# Substitutions in a nanobody modelled against an HD domain-containing protein

The target was an HD domain-containing protein from Eubacteriales.

Target sequence: MDKLLDLTRDFDAAKAAFEAYLDEYDRADDKIHLKIVHTYGVVDASEDIARRMGLDEEDVQLAKVIGLLHDIGRFEQIRRFDSFEPGTM

Starting nanobody (VHH), numbered sequentially: QVQLVESGGALVQPGGSLRLSCAASGFTGGIYSARWYRQAPGKEREWVAGMYLSYDAISYEDSVKGRFTISRDDARNTVYLQMNSLKPEDTAVYYCNVFDLYDYWGQGTQVTVSS

This is the structural model for those sequences.
């Protein structure tokens, strides 16, 4: 997590680290896959909003990194808990 | 196998027009978003236009608004950038980016605006 904070101005690097983190998870699992799709949907929306606000490229990169990481703990929650019971978090 | 091929770059006089194409092949589903970027010699690559298909939105960098139009043709699986009123400052290699959970990039097409 601390390494990802160092990457707040470089979305491509943050994405590469995020994708490496996801290598620990089963991307074919329906819930994991859905969360990946949702995460990148939030990244796209964060970019679009930041650009419409007229933010400079540095702040657009930050907005995208925040979107990329906004729900990162959910992947571990899905692996540990949704195989047993919903809502045990 | 997914491939993106940009085309349409050329040498053109100021005030002229070009249409860039980004032909996508090998996609079996819909794309989520598409973007055009450009990179002038000695400069960082910069975003030009974005098309966000999940909520039907389009946005442009301020210096190209009113002059450039991003669009798509689903039947040909192609994304376009129509560029009007071209200026020397628009000289760059233009790159297409398409996202369907994986990022795909083309090789780029050179646009040169010179009097």
């Amino acid at each position: 997590m601390d390494k990802l904070l160092d990457l707040t101005r470089d979305f491509d690097a943050a994405k590469a680290a995020f994708e490496a983190y996801l290598d620990e998870y089963d991307r074919a699992d329906d819930k994991i896959h859905l969360k990946i799709v949702h995460t990148y949907g939030v990244v796209d929306a964060s970019e679009d909003i930041a650009r419409r606000m007229g933010l400079d490229e540095e702040d657009v990169q930050l907005a995208k990194v925040i979107g990329l990481l906004h729900d990162i703990g959910r992947f571990e929650q899905i692996r540990r808990f949704d195989s047993f019971e919903p809502g045990t978090m | 196998q997914v491939q993106l091929v940009e085309s349409g770059g050329a040498l053109v006089q100021p005030g002229g027009s070009l249409r860039l194409s980004c032909a996508a092949s090998g996609f079996t589903g819909g794309i989520y978003s598409a973007r055009w970027y450009r990179q002038a010699p000695g400069k960082e690559r910069e975003w030009v236009a974005g098309m966000y298909l999940s909520y039907d939105a389009i946005s442009y960098e301020d210096s190209v608004k009113g002059r450039f139009t991003i669009s798509r043709d689903d039947a040909r699986n192609t994304v376009y950038l129509q560029m009007n009123s071209l200026k020397p400052e628009d000289t760059a290699v233009y790159y297409c980016n398409v996202f369907d959970l994986y990022d795909y990039w083309g090789q780029g097409t050179q646009v040169t605006v010179s009097s």

All structures and effects described here came from computation, and none was measured experimentally.

## Step 1: S33G + F99L + L101I

S33G + F99L + L101I was predicted to be neutral, and the starting design remained the baseline. In CDR1, glycine gave up the serine's hydrogen bond to target D44. In CDR3, L99 kept the phenylalanine's packing against target Y40 and added V43, whereas I101 lost the leucine's contact with target V37. New hydrogen bonds from CDR2 to target D44 and R51 may have offset the losses.

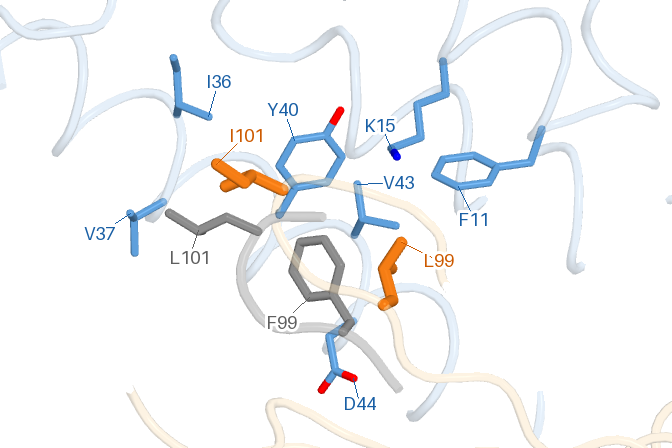
L101I and F99L near target V37, Y40 and V43, with old side chains gray, new ones orange and target residues blue. Here and below, any dashes link polar atoms that lie close in one sampled model; some don't hold up in repeat predictions, and the text doesn't count them.

## Step 2: S33Q

On its own, S33Q was predicted to impair binding and was discarded. The serine had hydrogen-bonded to target D44, but the glutamine variant could not be placed reliably on the target. Since glutamine can also donate hydrogen bonds, its greater length was the likelier problem.

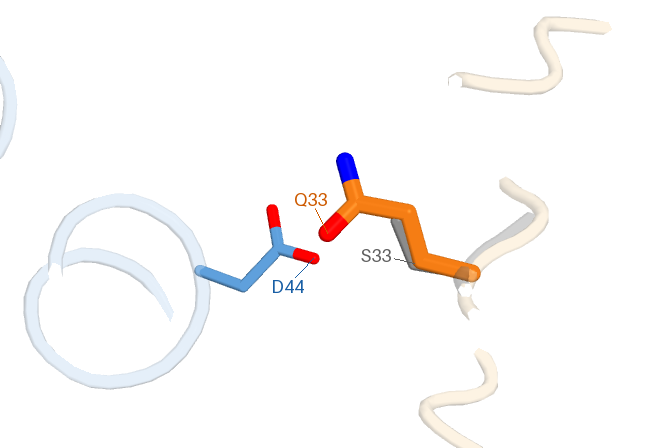
S33Q overlaid on the baseline pose beside target D44.

## Step 3: Y52K + S59E + F99L

The predicted effect of Y52K + S59E + F99L was negative. In the baseline's CDR2, Y52 lay against target D44, E47 and D48 and hydrogen-bonded to E47, while S59 bonded to target D48. The variant yielded no dependable complex. Removing the aromatic ring and bringing glutamate toward this acidic patch may both have contributed.

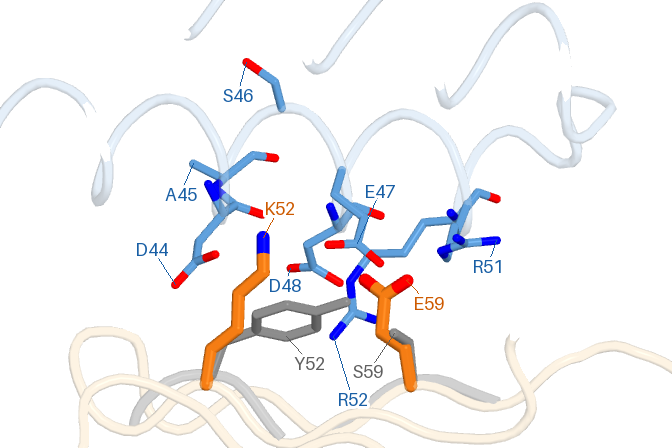
Y52K and S59E on the baseline pose, near target D44, E47 and D48.

## Step 4: A57E + S59Y + F99N

A57E + S59Y + F99N was predicted to be deleterious. Binder A57 had only grazed target D48 and R52, but S59 had bonded to target D48 and F99 had rested against target Y40. The new contacts were uncertain, although a small, polar asparagine would plausibly replace that aromatic packing poorly.

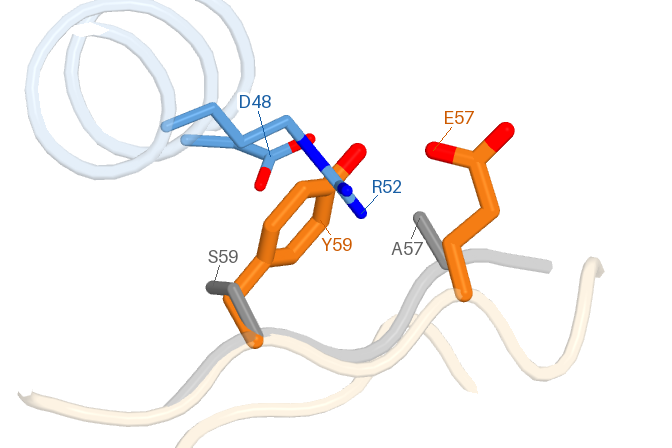
S59Y and A57E on the baseline pose, near target D48 and R52.

## Step 5: S33Q + R35F + Y52W

Together, S33Q + R35F + Y52W were predicted to impair binding. Binder R35 had formed salt bridges with target D44 and E47, which phenylalanine cannot do, and tryptophan lacks the hydroxyl of binder Y52. No reliable arrangement emerged, and because S33Q was unfavorable alone, the cost of the other two remained unknown.

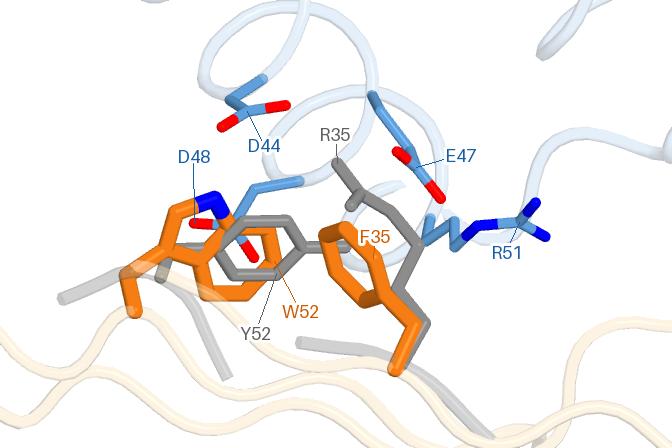
Y52W and R35F on the baseline pose, near target D44, E47 and D48.

## Step 6: S33M

For S33M, the predicted effect was negative. Methionine cannot reproduce the serine's hydrogen bond to target D44, and the variant's placement was uncertain. With glutamine also unfavorable and glycine tolerated in combination, limited room at this position seemed the best explanation.

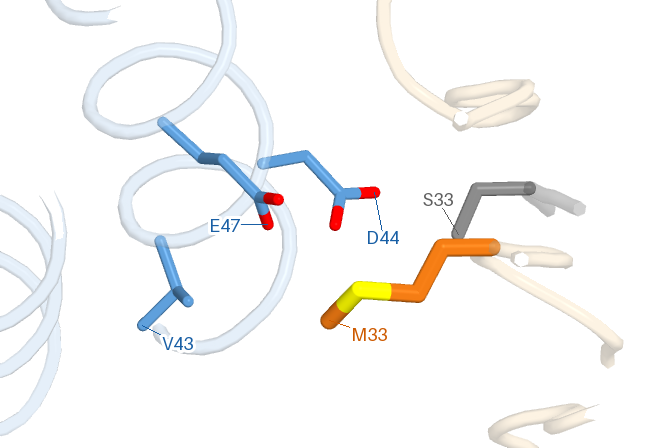
S33M with target V43, D44 and E47.

## Step 7: Y52G + I58L + S59L

The CDR2 combination Y52G + I58L + S59L was predicted to be deleterious. It removed the ring covering the target's acidic patch and the serine hydroxyl bonded to target D48, and left no trustworthy model. Binder I58 had bonded to target R52 through the backbone, so that conservative substitution perhaps mattered least.

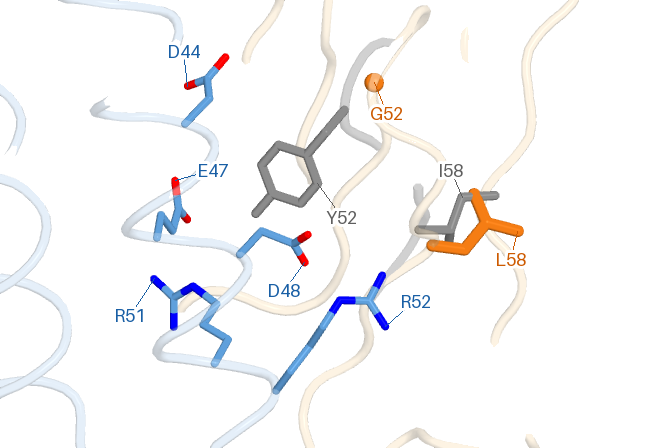
Y52G and I58L on the baseline pose, near target E47, D48 and R52.

## Step 8: Y55L

Y55L was predicted to impair binding, leaving the starting design as the baseline. This CDR2 tyrosine had packed against target A45 and D48 and hydrogen-bonded to the latter; the leucine's contacts could not be established. That bond had also vanished in step 1 without a net penalty, so losing the ring may have mattered more.

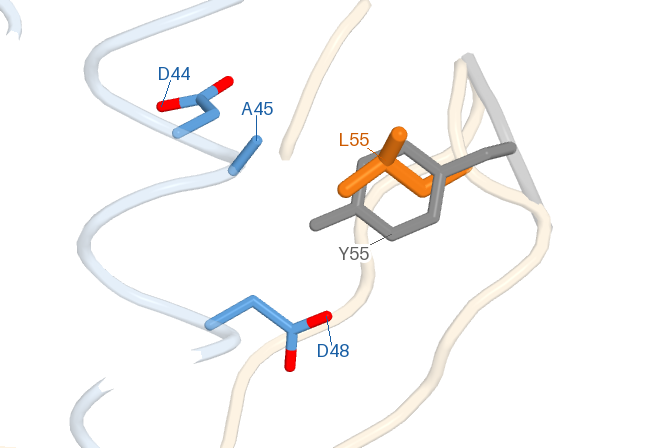
Y55L on the baseline pose, near target D44, A45 and D48.

## Step 9: F99Y + L101D + Y102R

F99Y + L101D + Y102R, all in CDR3, was predicted to improve binding and became the baseline. Y99 retained the packing against target Y40, extended it to F11 and V43, and hydrogen-bonded to target K64. D101 exchanged the leucine's contact with target V37 for packing against H33 and a backbone hydrogen bond to R27. R102, replacing a tyrosine without a stable contact, came near the like charge of target R27.

Elsewhere, binder Y37 gained a bond to target K64, while binder Y32 and Y55 lost their contacts with target V37 and D48, respectively. Tyrosine plausibly suited a hydrophobic patch bordered by lysine, but no substitution was tested alone.

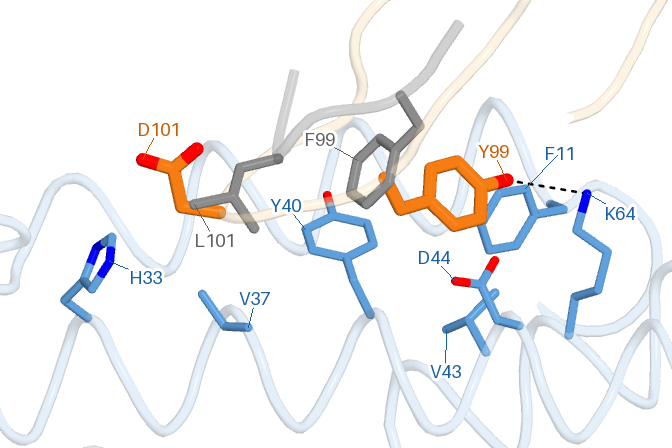
F99Y and L101D with target F11, H33, Y40, V43 and K64.

## Step 10: Y52F + L53D + S59K

The predicted effect of Y52F + L53D + S59K was strongly negative. Binder Y52 had hydrogen-bonded to target E47, whereas L53 had no lasting contact and S59 only brushed target R51 and R52. Without a reliable complex, possible causes included the missing hydroxyl, an aspartate near the acidic patch and a lysine near those arginines.

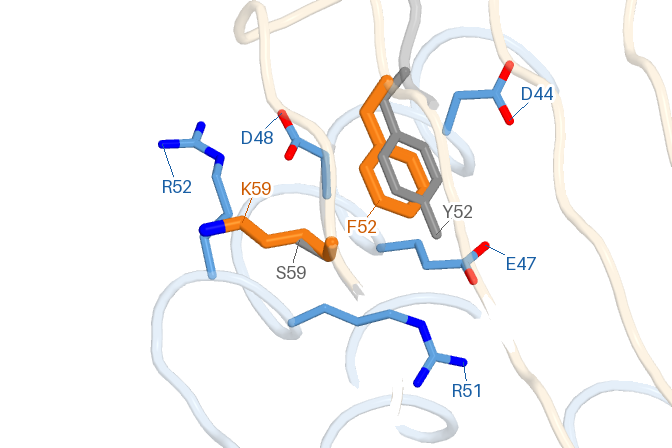
Y52F and S59K on the baseline pose, near target E47, R51 and R52.

## Step 11: Y99F + D101E + D103S

Y99F + D101E + D103S was predicted to impair binding severely. It removed the hydroxyl suited to bonding target K64, lengthened the side chain beside target H33 and eliminated the charge paired with target K15. The variant could not be positioned with confidence, perhaps because CDR3 lost several polar anchors at once.

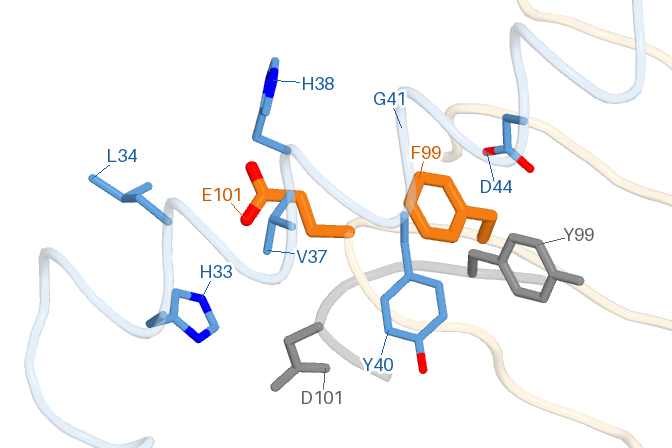
Y99F and D101E on the baseline pose, near target H33, V37 and Y40.

## Step 12: G29Y + A34I + D103E

G29Y + A34I + D103E was predicted to be beneficial and was carried forward. In CDR1, Y29 packed against target V37, where glycine had offered no contact, while position 34 remained uninvolved. E103 preserved the aspartate's salt bridge and packing with target K15, despite approaching the target's acidic D12.

Binder Y37 switched its hydrogen bonding from target K64 to E47 and R51, and target E47 gained a bond from binder Y99 while losing contact with Y52. Covering the hydrophobic valine was a plausible, though unisolated, source of the gain.

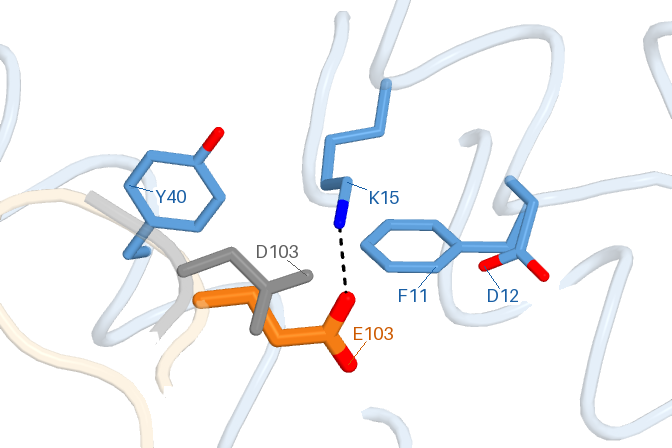
D103E with target F11, D12, K15 and Y40.

## Step 13: Y32F + R35N + Y99I

Y32F + R35N + Y99I was predicted to be highly deleterious. Binder Y32 had scarcely touched the target, but R35 had paired with target D44 and E47, and Y99 had combined broad packing with bonds to target E47 and K64. No dependable model resulted, probably because asparagine lacks the charge and isoleucine the ring and hydroxyl.

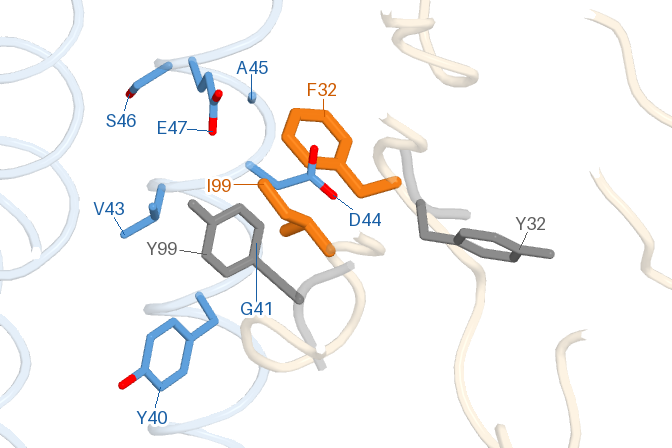
Y99I and Y32F on the baseline pose, near target Y40, V43 and D44.

## Step 14: L53S

The single substitution L53S was predicted to improve binding and joined the baseline. Neither residue at this CDR2 position made a persistent target contact, so direct interactions did not explain the gain. Neighboring Y52 recovered its packing and hydrogen bond with target E47, while binder S33 went from bonding to packing against target D44, and binder Y37 lost its bonds to target E47 and R51. The smaller serine may have let the loop settle differently.

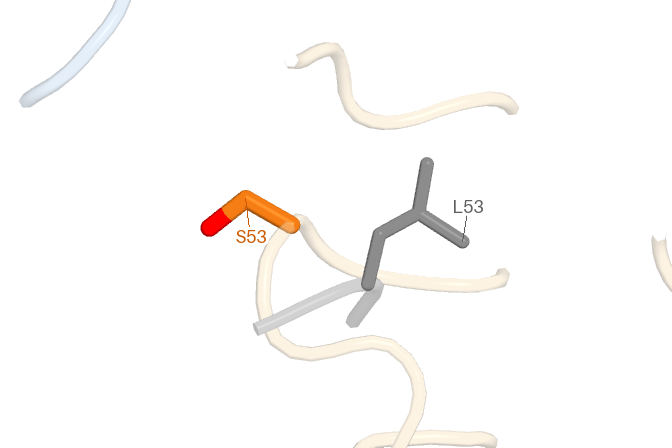
L53S, with no target residue close enough to be drawn.

## Step 15: S33H + R35K + S59D

S33H + R35K + S59D had a strongly negative predicted effect. Binder S33 had sat against target D44, R35 had bridged target D44 and E47, and S59 had been peripheral. The new geometry was unresolved, but histidine may have crowded the site, and lysine, though positive, may span two carboxylates less well than arginine.

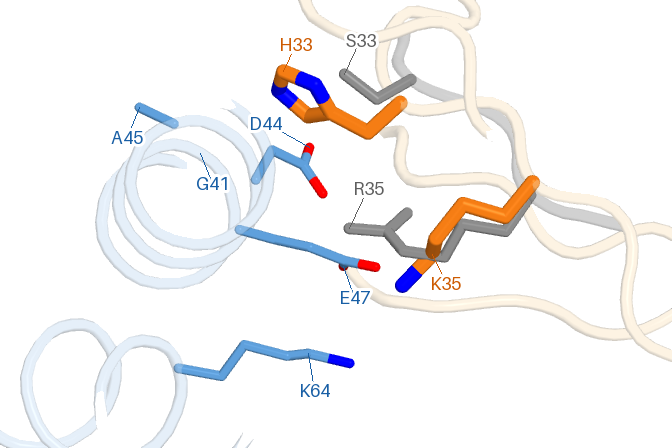
S33H and R35K on the baseline pose, near target D44, E47 and K64.

## Step 16: T28F + S33R + R35S

T28F + S33R + R35S was predicted to impair binding greatly. In CDR1, T28 had touched target V37 and hydrogen-bonded to H33, a bond that a phenylalanine side chain cannot make. The variant found no convincing placement, suggesting that, in this combination, arginine at position 33 could not replace the salt bridges from position 35.

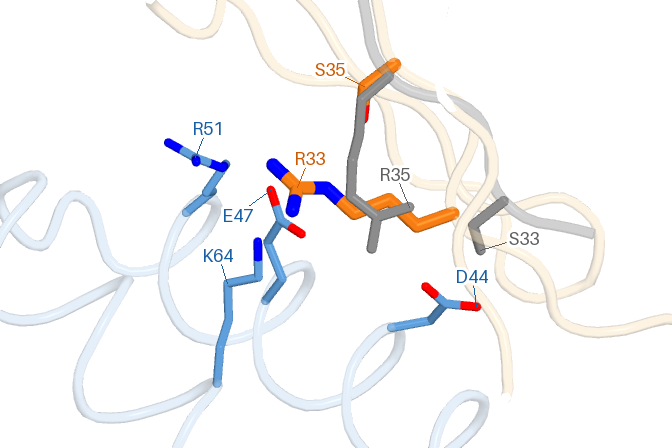
S33R and R35S on the baseline pose, near target D44 and E47.

## Step 17: Y99T + D101Y + E103A

For Y99T + D101Y + E103A, the predicted effect was sharply negative. The substitutions removed the ring lying against target F11, Y40 and V43, added bulk where aspartate had met target R27 and H33, and abolished the charge facing target K15. Any of these could have contributed, as the new contacts were indeterminate.

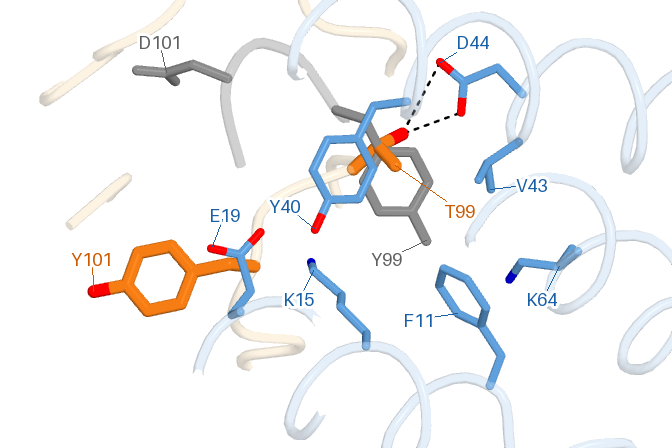
Y99T and D101Y with target F11, Y40, V43 and K64.

## Step 18: Y99F + D101E + E103S

Y99F + D101E + E103S was predicted to be strongly deleterious and was not retained. As in step 11, the groups that had engaged target K64 and K15 were removed, and no reliable complex was obtained. A ring at binder position 99 and an acid at 101 were apparently not enough.

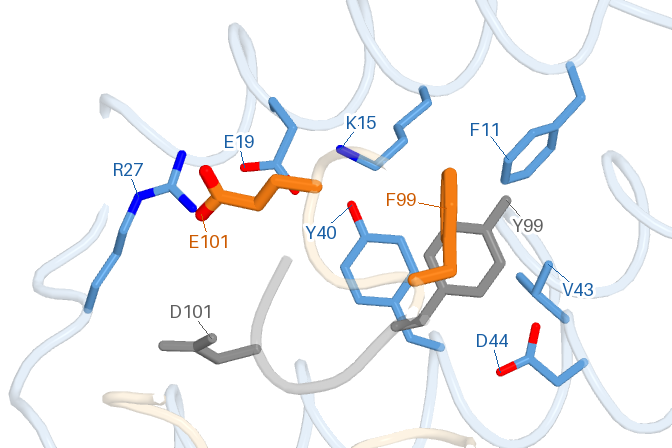
Y99F and D101E with target F11, K15, R27 and Y40.

## The resulting design and the target's preferences

The best design was the baseline from step 14, carrying G29Y + A34I + L53S + F99Y + L101D + Y102R + D103E. Together these were predicted to improve binding greatly over the start, and the interface was modelled with confidence.

Final sequence: QVQLVESGGALVQPGGSLRLSCAASGFTYGIYSIRWYRQAPGKEREWVAGMYSSYDAISYEDSVKGRFTISRDDARNTVYLQMNSLKPEDTAVYYCNVYDDREYWGQGTQVTVSS

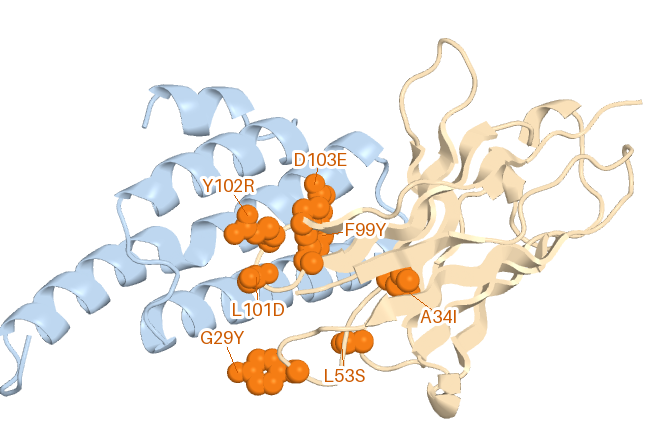
The final complex, with the target pale blue, the binder pale orange and side chains differing from the start as orange spheres.

Against the target's acidic helix face of D44, E47 and D48, the predictions favored arginine at binder position 35 for salt bridges, tyrosine at 52 for packing and hydrogen bonds, and a small residue at 33. Framework W47 packed against target R51, and serine was preferred to leucine at binder position 53.

In CDR3, they favored tyrosine at 99 against target F11, Y40, V43 and K64, aspartate at 101 beside target R27 and H33, and an acid at 103 opposite target K15. Binder T28 and Y29 covered target V37. Most of these preferences were inferred from combined substitutions.

The predictions argued most directly against long side chains at binder position 33 and leucine at 55. Combinations that replaced binder R35 or Y52, put a charge at 59, or removed both the hydroxyl at 99 and the acid at 103 were also consistently disfavored.